A binder at this site has to grip a surface made largely of small side chains and exposed backbone, covering its nonpolar patches while supplying partners for the peptide groups and acidic residues beside them. The target is a RimJ/RimL family protein N-acetyltransferase from Actinomycetes, and the binder is a helical minibinder of 71 residues. All structures and binding outcomes here are computed predictions, not measurements.

Target sequence: MMLETPRLLLPPLTREHTADLVTLYSDPDVARYVGGARLTPATIPRQAEVLADEWDERGCGQSAVVERSTGAFLGRVGLHYWPAWDEVELGYVLAAHAQGRGLAAEASGAWIDWARTHLGRKSLVAVIQPANAASVGLALKLGFALDRADVTESGDAVEVYRLPLG

Starting binder: QSLPELYRAAFRRYLAYLRRRAESSPKREEVLRRADALEREAEALYEAGRFEEFAEYAFGQYGELVRLLDQ

Modelled complex:
Amino acid sequence: MMLETPRLLLPPLTREHTADLVTLYSDPDVARYVGGARLTPATIPRQAEVLADEWDERGCGQSAVVERSTGAFLGRVGLHYWPAWDEVELGYVLAAHAQGRGLAAEASGAWIDWARTHLGRKSLVAVIQPANAASVGLALKLGFALDRADVTESGDAVEVYRLPLG
Amino acid sequence: QSLPELYRAAFRRYLAYLRRRAESSPKREEVLRRADALEREAEALYEAGRFEEFAEYAFGQYGELVRLLDQ
């Protein structure tokens, strides 16, 4: 399954995107709020496998964000299931050069629209470190509201934002 | 709620989830035994005010038990 928008193709993120993810996370400004210390060339292949396996298990997941006009990989946007919380997260990470163009909102909007009709859930969450003002700003723009403070399974202190799908 | 309290509450929820998962696993006895030990040792660190050690130990060991169940 591949979502599409006016400027983007959103194919499933697969193991074939491992090199793209290594490049994406090599920018410390991109990696800072997405577990940057854990995102190394040694660990990113496993992350790519986990994200790809979620597609096989659930029929949805993280998409590569591909610019239609150039074929360029711009980042990842999509869904991720948190088993211990029993919640589905919308996550978004774009390369620095792709930011500030409304592309994260465009890709996220497509996934939100898909989720409203196909996911069978009451809401999505966004899981954001409090200092990540850009991600908070986008979540608010998309209609998420602060739900709670929490700690991830990895021990990261976060804020959980919620978007009703009803 | 202070940051140590937030960590302790989160750990307790994760441990409860882990125990529920373990009930239907062929590794039930090993995981439940290790979860009991993990709880005692982590709570002792917390009660001693060793909050950074608590978080590192509790979440690190929790992650090991999740990986064991995922095998």

The starting binder sets helices 1 and 3 against a target hairpin running from A149 to A157, and helix 1 also reaches the target loop from P83 to W85. Each mutant is made from, and compared with, the baseline, meaning the best design so far.

The first mutant has Y to F at position 7, Y to V at position 17 and P to S at position 26. In helix 1, Y7 lies against target V151 and G155 and hydrogen-bonds to the G155 backbone, while Y17 covers target P83 and A84. P26 sits in a loop with no lasting target contact. Predicted classification: affinity-enhancing, and this mutant becomes the baseline.

F7 gives up the hydrogen bond but keeps the packing and adds target A157, which suggests that a plain ring suits this nonpolar patch. V17 and S26 make no stable contact. Elsewhere, binder F59 gains target S154, and binder Y14 stops packing against target W85. No single substitution can be given the credit.

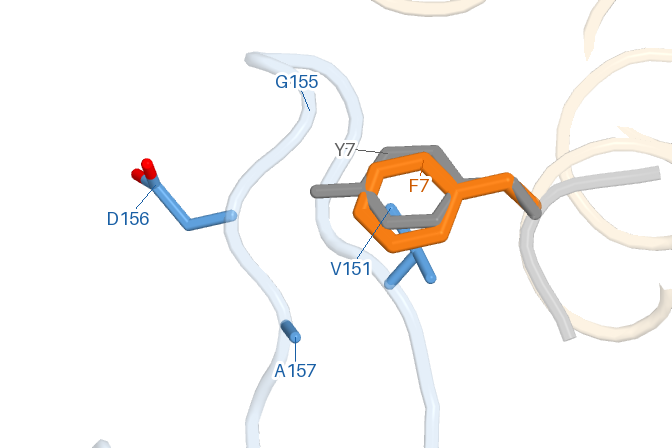
Y to F at position 7 beside target V151, G155, D156 and A157, with the old side chain gray, the new one orange and target residues blue. Throughout, dashed lines are the polar contacts of just the one model drawn; a bond that most other predictions lack is treated as absent in the text.

The next mutant has Q to M at position 1, V to Y at position 17 and E to P at position 56, in helix 3. None of the outgoing residues holds on to the target. If these are introduced, the predicted verdict for binding is a large improvement, and all three are carried into the baseline.

The restored Y17 again covers target P83 and A84, plausibly because a ring spans a gap that valine cannot. M1 and P56 form no lasting contacts, but they may contribute indirectly.

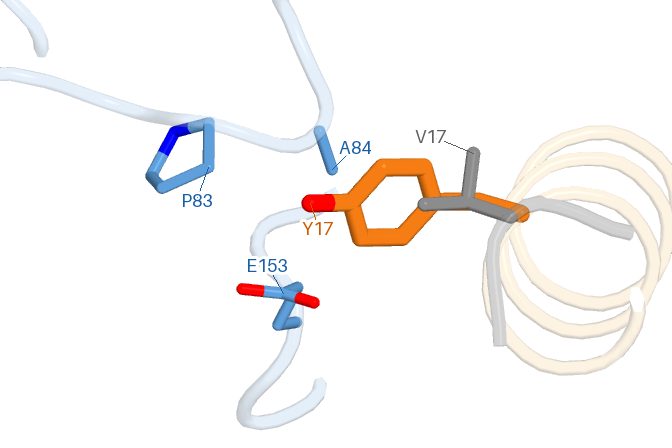
V to Y at position 17, with target P83, A84 and E153.

Another mutant combines F to Y at position 7, R to G at position 13 and Y to V at position 14, all in helix 1. F7 touches target V151, G155 and A157, and R13 forms a salt bridge with target D150. Y14 rests against target A84, T152 and E153, hydrogen-bonding to W85 and to the backbone of V151 and E153. From what the model says, this set likely diminishes binding greatly, so the baseline stands.

The binder cannot be placed reliably. Glycine cannot form the salt bridge and tends to loosen helices, while valine lacks tyrosine's reach and hydroxyl, so either could be responsible.

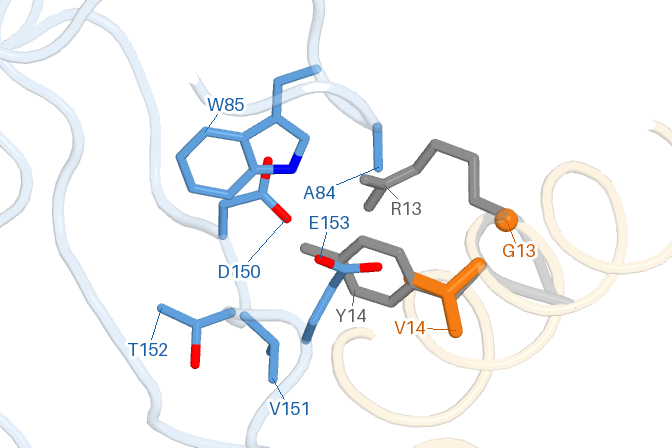
Y to V at position 14 and R to G at position 13, laid onto the baseline pose near target W85, D150 and E153.

F to T at position 7, Y to K at position 14 and Y to Q at position 62 are tried together. F7 and Y14 both meet the target hairpin, and Y62, in helix 3, packs against and hydrogen-bonds to target E153. With these substitutions, the predicted affinity falls sharply.

The binder docks differently: T7 touches target A149 and hydrogen-bonds to its backbone, K14 lies against target V151, and Q62 only grazes that valine. Losing three rings probably removes the shape that sets the original orientation.

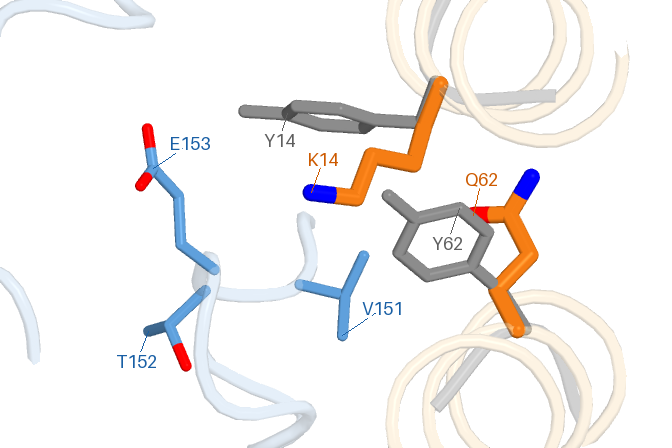
Y to K at position 14 and Y to Q at position 62 near target V151, T152 and E153, with the old binder laid onto the new pose.

Next come L to I at position 6, Y to F at position 17 and Y to L at position 62. L6, in helix 1, lies along target A149, D150 and V151, Y17 covers the target loop, and Y62 holds target E153. So changed, the binder is predicted to bind the target far less readily.

F17 keeps the loop contacts, but I6 loses target V151, L62 hardly reaches target E153, and binder F59 loses target S154. A looser hold on the hairpin seems a likelier cause than the missing hydroxyl at position 17.

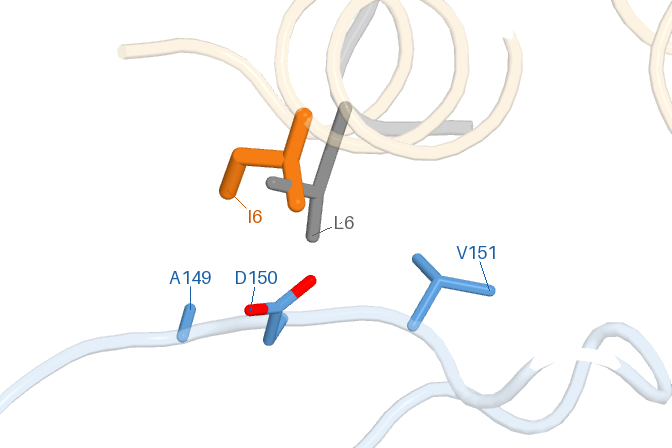
L to I at position 6, with target A149, D150 and V151.

The following mutant carries F to E at position 7, R to K at position 13 and F to L at position 59. F7 and F59, the latter in helix 3, share target V151 and G155, while R13 pairs with target D150. This variant is expected to bind much less strongly.

No dependable pose emerges. Lysine preserves the charge, so suspicion falls more on placing a carboxylate at a nonpolar patch while shrinking its neighbor.

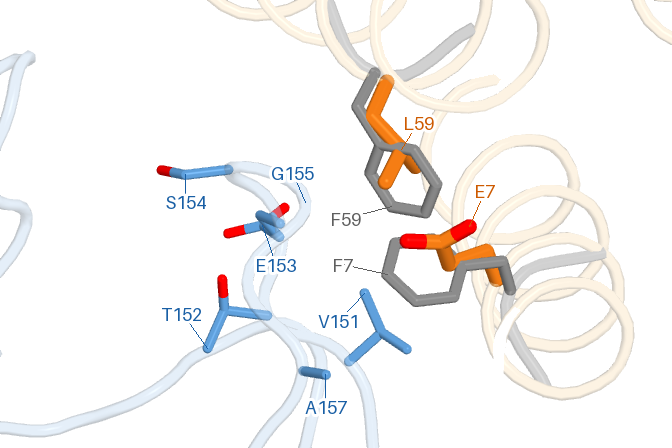
F to L at position 59 and F to E at position 7, laid onto the baseline pose near target V151, S154, G155 and A157.

Mutant: F to Y at position 7, with Y to R at positions 14 and 17. The old rings run from the target hairpin (F7) to the target loop (Y17), with Y14 touching both. Predicted classification: strongly affinity-reducing.

The placement is uncertain. Two more arginines beside binder R13 crowd positive charge onto one helix face, and flexible chains may be poor replacements for flat rings.

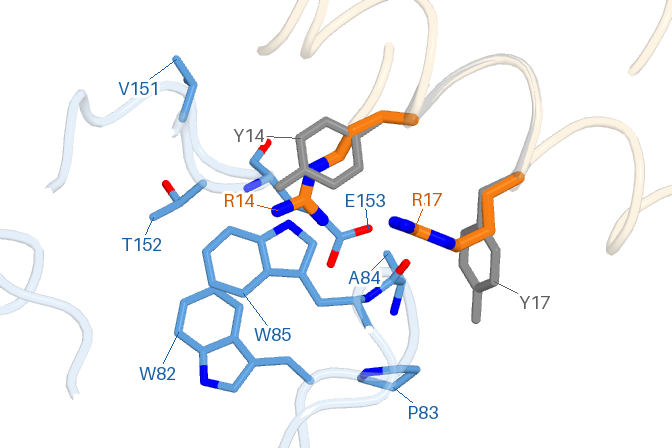
Y to R at positions 14 and 17, overlaid on the baseline pose with target P83, A84, W85 and E153.

R to H at position 13, Y to W at position 14 and Y to F at position 17 alter the partners of target D150, E153 and P83, respectively. If they are introduced, the computed verdict for binding is severe impairment.

H13 trades the salt bridge for packing against target A84 and W85 and a hydrogen bond to the A84 backbone. W14 adds packing with target W82 and W85 and keeps the V151 backbone bond, but loses the bonds to W85 and E153. F17 stays on the loop, while binder F7 loses target G155 and binder Y62 its hydrogen bond to target E153. Extra packing apparently cannot repay the lost polar interactions.

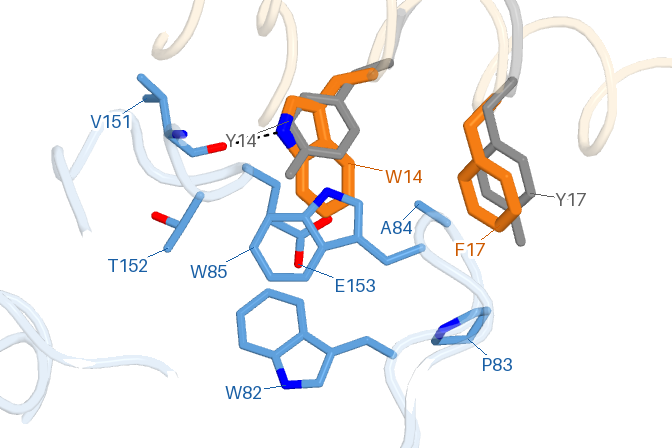
Y to W at position 14 and Y to F at position 17, with target W82, P83, A84, W85 and E153.

L to W at position 6, Y to K at position 14 and Y to V at position 17 replace the leucine on target A149 to V151 and both tyrosines on target A84. According to the model, they likely diminish binding by a wide margin.

No convincing complex forms. V17 appears in an earlier baseline, so the bulk of W6 or the loss of Y14 is the more plausible cause.

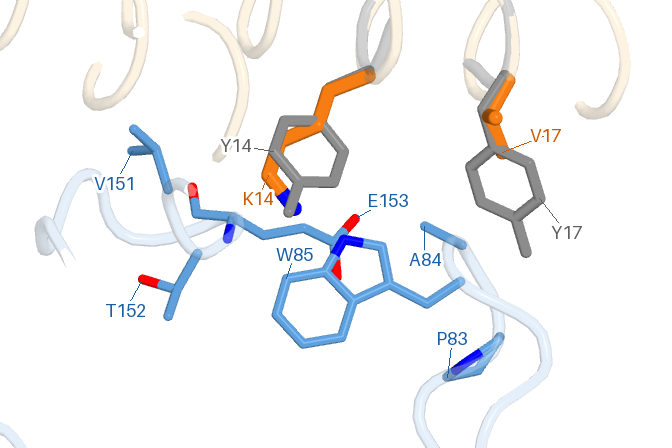
Y to K at position 14 and Y to V at position 17, overlaid on the baseline pose with target P83, A84, W85 and E153.

Another mutant has R to K at position 13, Y to R at position 14 and Y to L at position 62. R13 meets target D150, and both tyrosines hydrogen-bond to target E153. With this combination, modelled affinity falls steeply.

The binder finds no clear position. Positive charge near the acidic hairpin seems insufficient to replace the tyrosines' packing and hydrogen bonds.

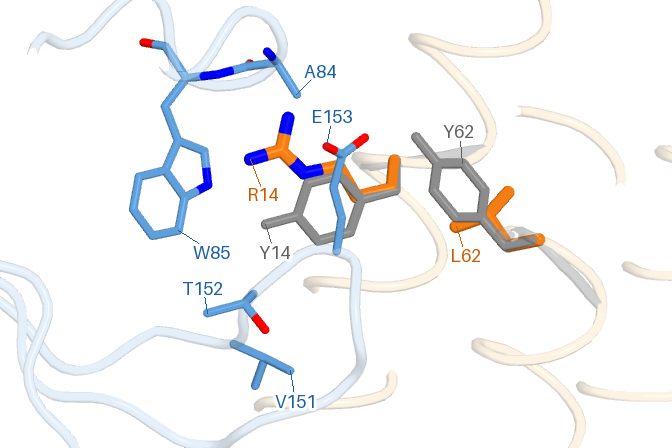
Y to R at position 14 and Y to L at position 62, laid onto the baseline pose near target W85, T152 and E153.

Then come A to S at position 10, Y to T at position 14 and Y to W at position 17. A10, in helix 1, sits against target V151, and the tyrosines meet the target loop. Thus altered, the binder is predicted to engage the target much less readily.

Its pose is unresolved. Threonine has a hydroxyl but is probably too short to link loop and hairpin, and serine adds polarity at a nonpolar contact.

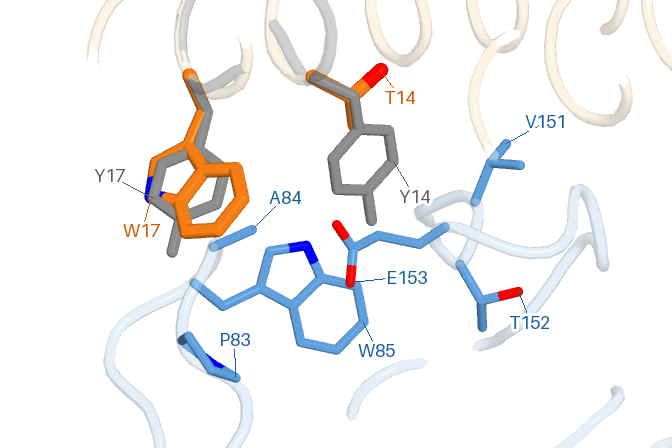
Y to T at position 14 and Y to W at position 17, overlaid on the baseline pose with target P83, A84, W85 and V151.

L to A at position 6, R to I at position 13 and Y to R at position 14 change side chains that line the target from A149 to E153. The resulting variant probably binds far less strongly, by the model's estimate.

There is no trustworthy pose. Alanine offers less packing surface, and an arginine at position 14 apparently cannot stand in for both R13 and Y14.

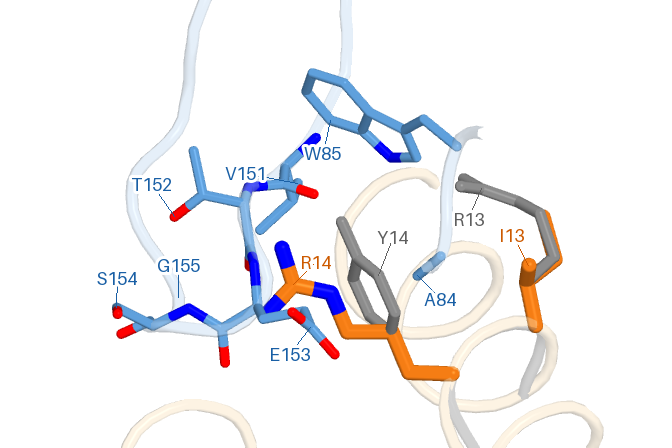
Y to R at position 14 and R to I at position 13, laid onto the baseline pose near target A84, W85 and V151 to G155.

Mutant: F to W at position 7, Y to S at position 17 and F to Y at position 59. Both phenylalanines touch target V151 and G155, and Y17 touches target P83 and A84. Computed classification: strongly affinity-reducing.

The binder moves to another target patch. There W7 contacts P41 and A42 and hydrogen-bonds to the P41 backbone, S17 meets P28, and Y59 rests on T40, P41 and A42. The larger rings may fit the hairpin poorly, with serine too small to hold the loop.

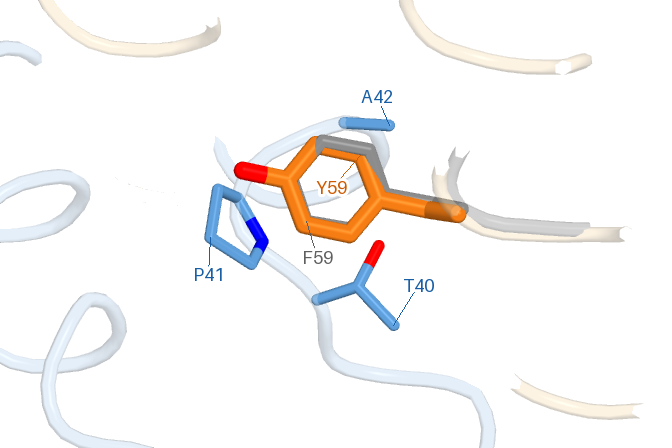
F to Y at position 59 near target T40, P41 and A42, with the old binder laid onto the new pose.

Y to H at position 14, Y to I at position 17 and F to H at position 59 replace rings that meet target W85, P83 and V151, respectively. If these are introduced, the expected verdict for binding is major impairment.

The model cannot settle on an arrangement. Histidine is aromatic but smaller and more polar, which suggests that a ring alone is not enough.

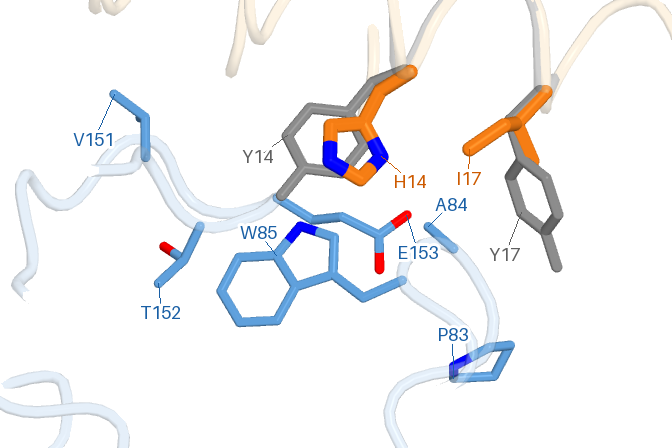
Y to H at position 14 and Y to I at position 17, overlaid on the baseline pose with target P83, A84, W85 and E153.

The next mutant has L to D at position 6, R to K at position 13 and Y to F at position 17. L6 and R13 both touch target D150, and Y17 covers the target loop. From what the model says, these substitutions likely weaken binding greatly.

No reliable pose results. Two changes are conservative, so the main suspect is D6, which removes nonpolar packing and could repel target D150.

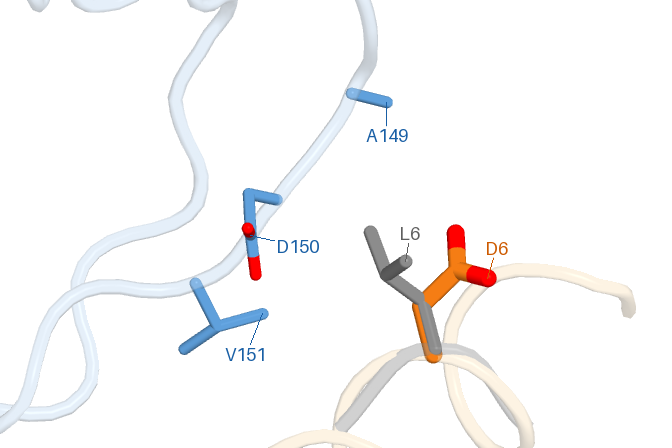
L to D at position 6, laid onto the baseline pose beside target A149, D150 and V151.

M to Q at position 1, Y to V at position 14 and Q to A at position 71 alter both chain ends, which lack stable target contacts, and the tyrosine linking the target's loop and hairpin. With them, predicted affinity falls a long way.

The binder again lacks a definite placement. Losing Y14 is the simplest explanation, although reverting position 1 may also matter.

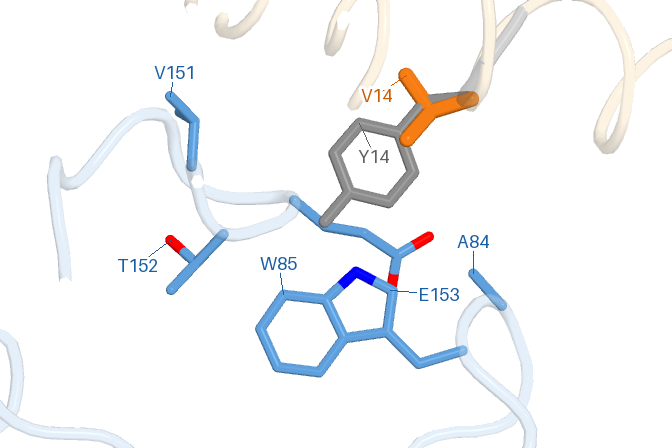
Y to V at position 14, overlaid on the baseline pose with target A84, W85, V151, T152 and E153.

The best design overall is the second mutant, which has a confidently modelled interface and is predicted to bind far better than the start. It carries Q to M at position 1, Y to F at position 7, P to S at position 26 and E to P at position 56. Of these, only F7 steadily touches the target, so contacts explain the gain only in part.

Final binder: MSLPELFRAAFRRYLAYLRRRAESSSKREEVLRRADALEREAEALYEAGRFEEFAPYAFGQYGELVRLLDQ

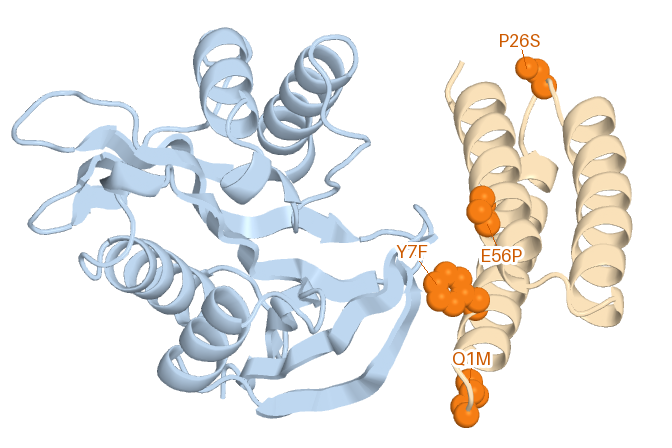
The whole final complex, with the target pale blue, the binder pale orange and side chains that differ from the start as orange spheres.

The predictions favor a binder that holds the target's hairpin and loop together. Tyrosine at binder position 14 appears central, with hydrogen bonds to both, and every mutant replacing it fares much worse. Around target V151, the favored binder side chains are nonpolar: leucine at 6, alanine at 10, and phenylalanine at 7 and 59. Arginine at 13 pairs with target D150, tyrosine at 62 holds target E153, and a ring at 17, tyrosine in the best design, covers target P83 and A84.

Because the substitutions come in groups, each preference is an inference. Together, the predictions argue against acids at positions 6 and 7, against short or positively charged replacements for the interface rings, and against added bulk that costs hydrogen bonds.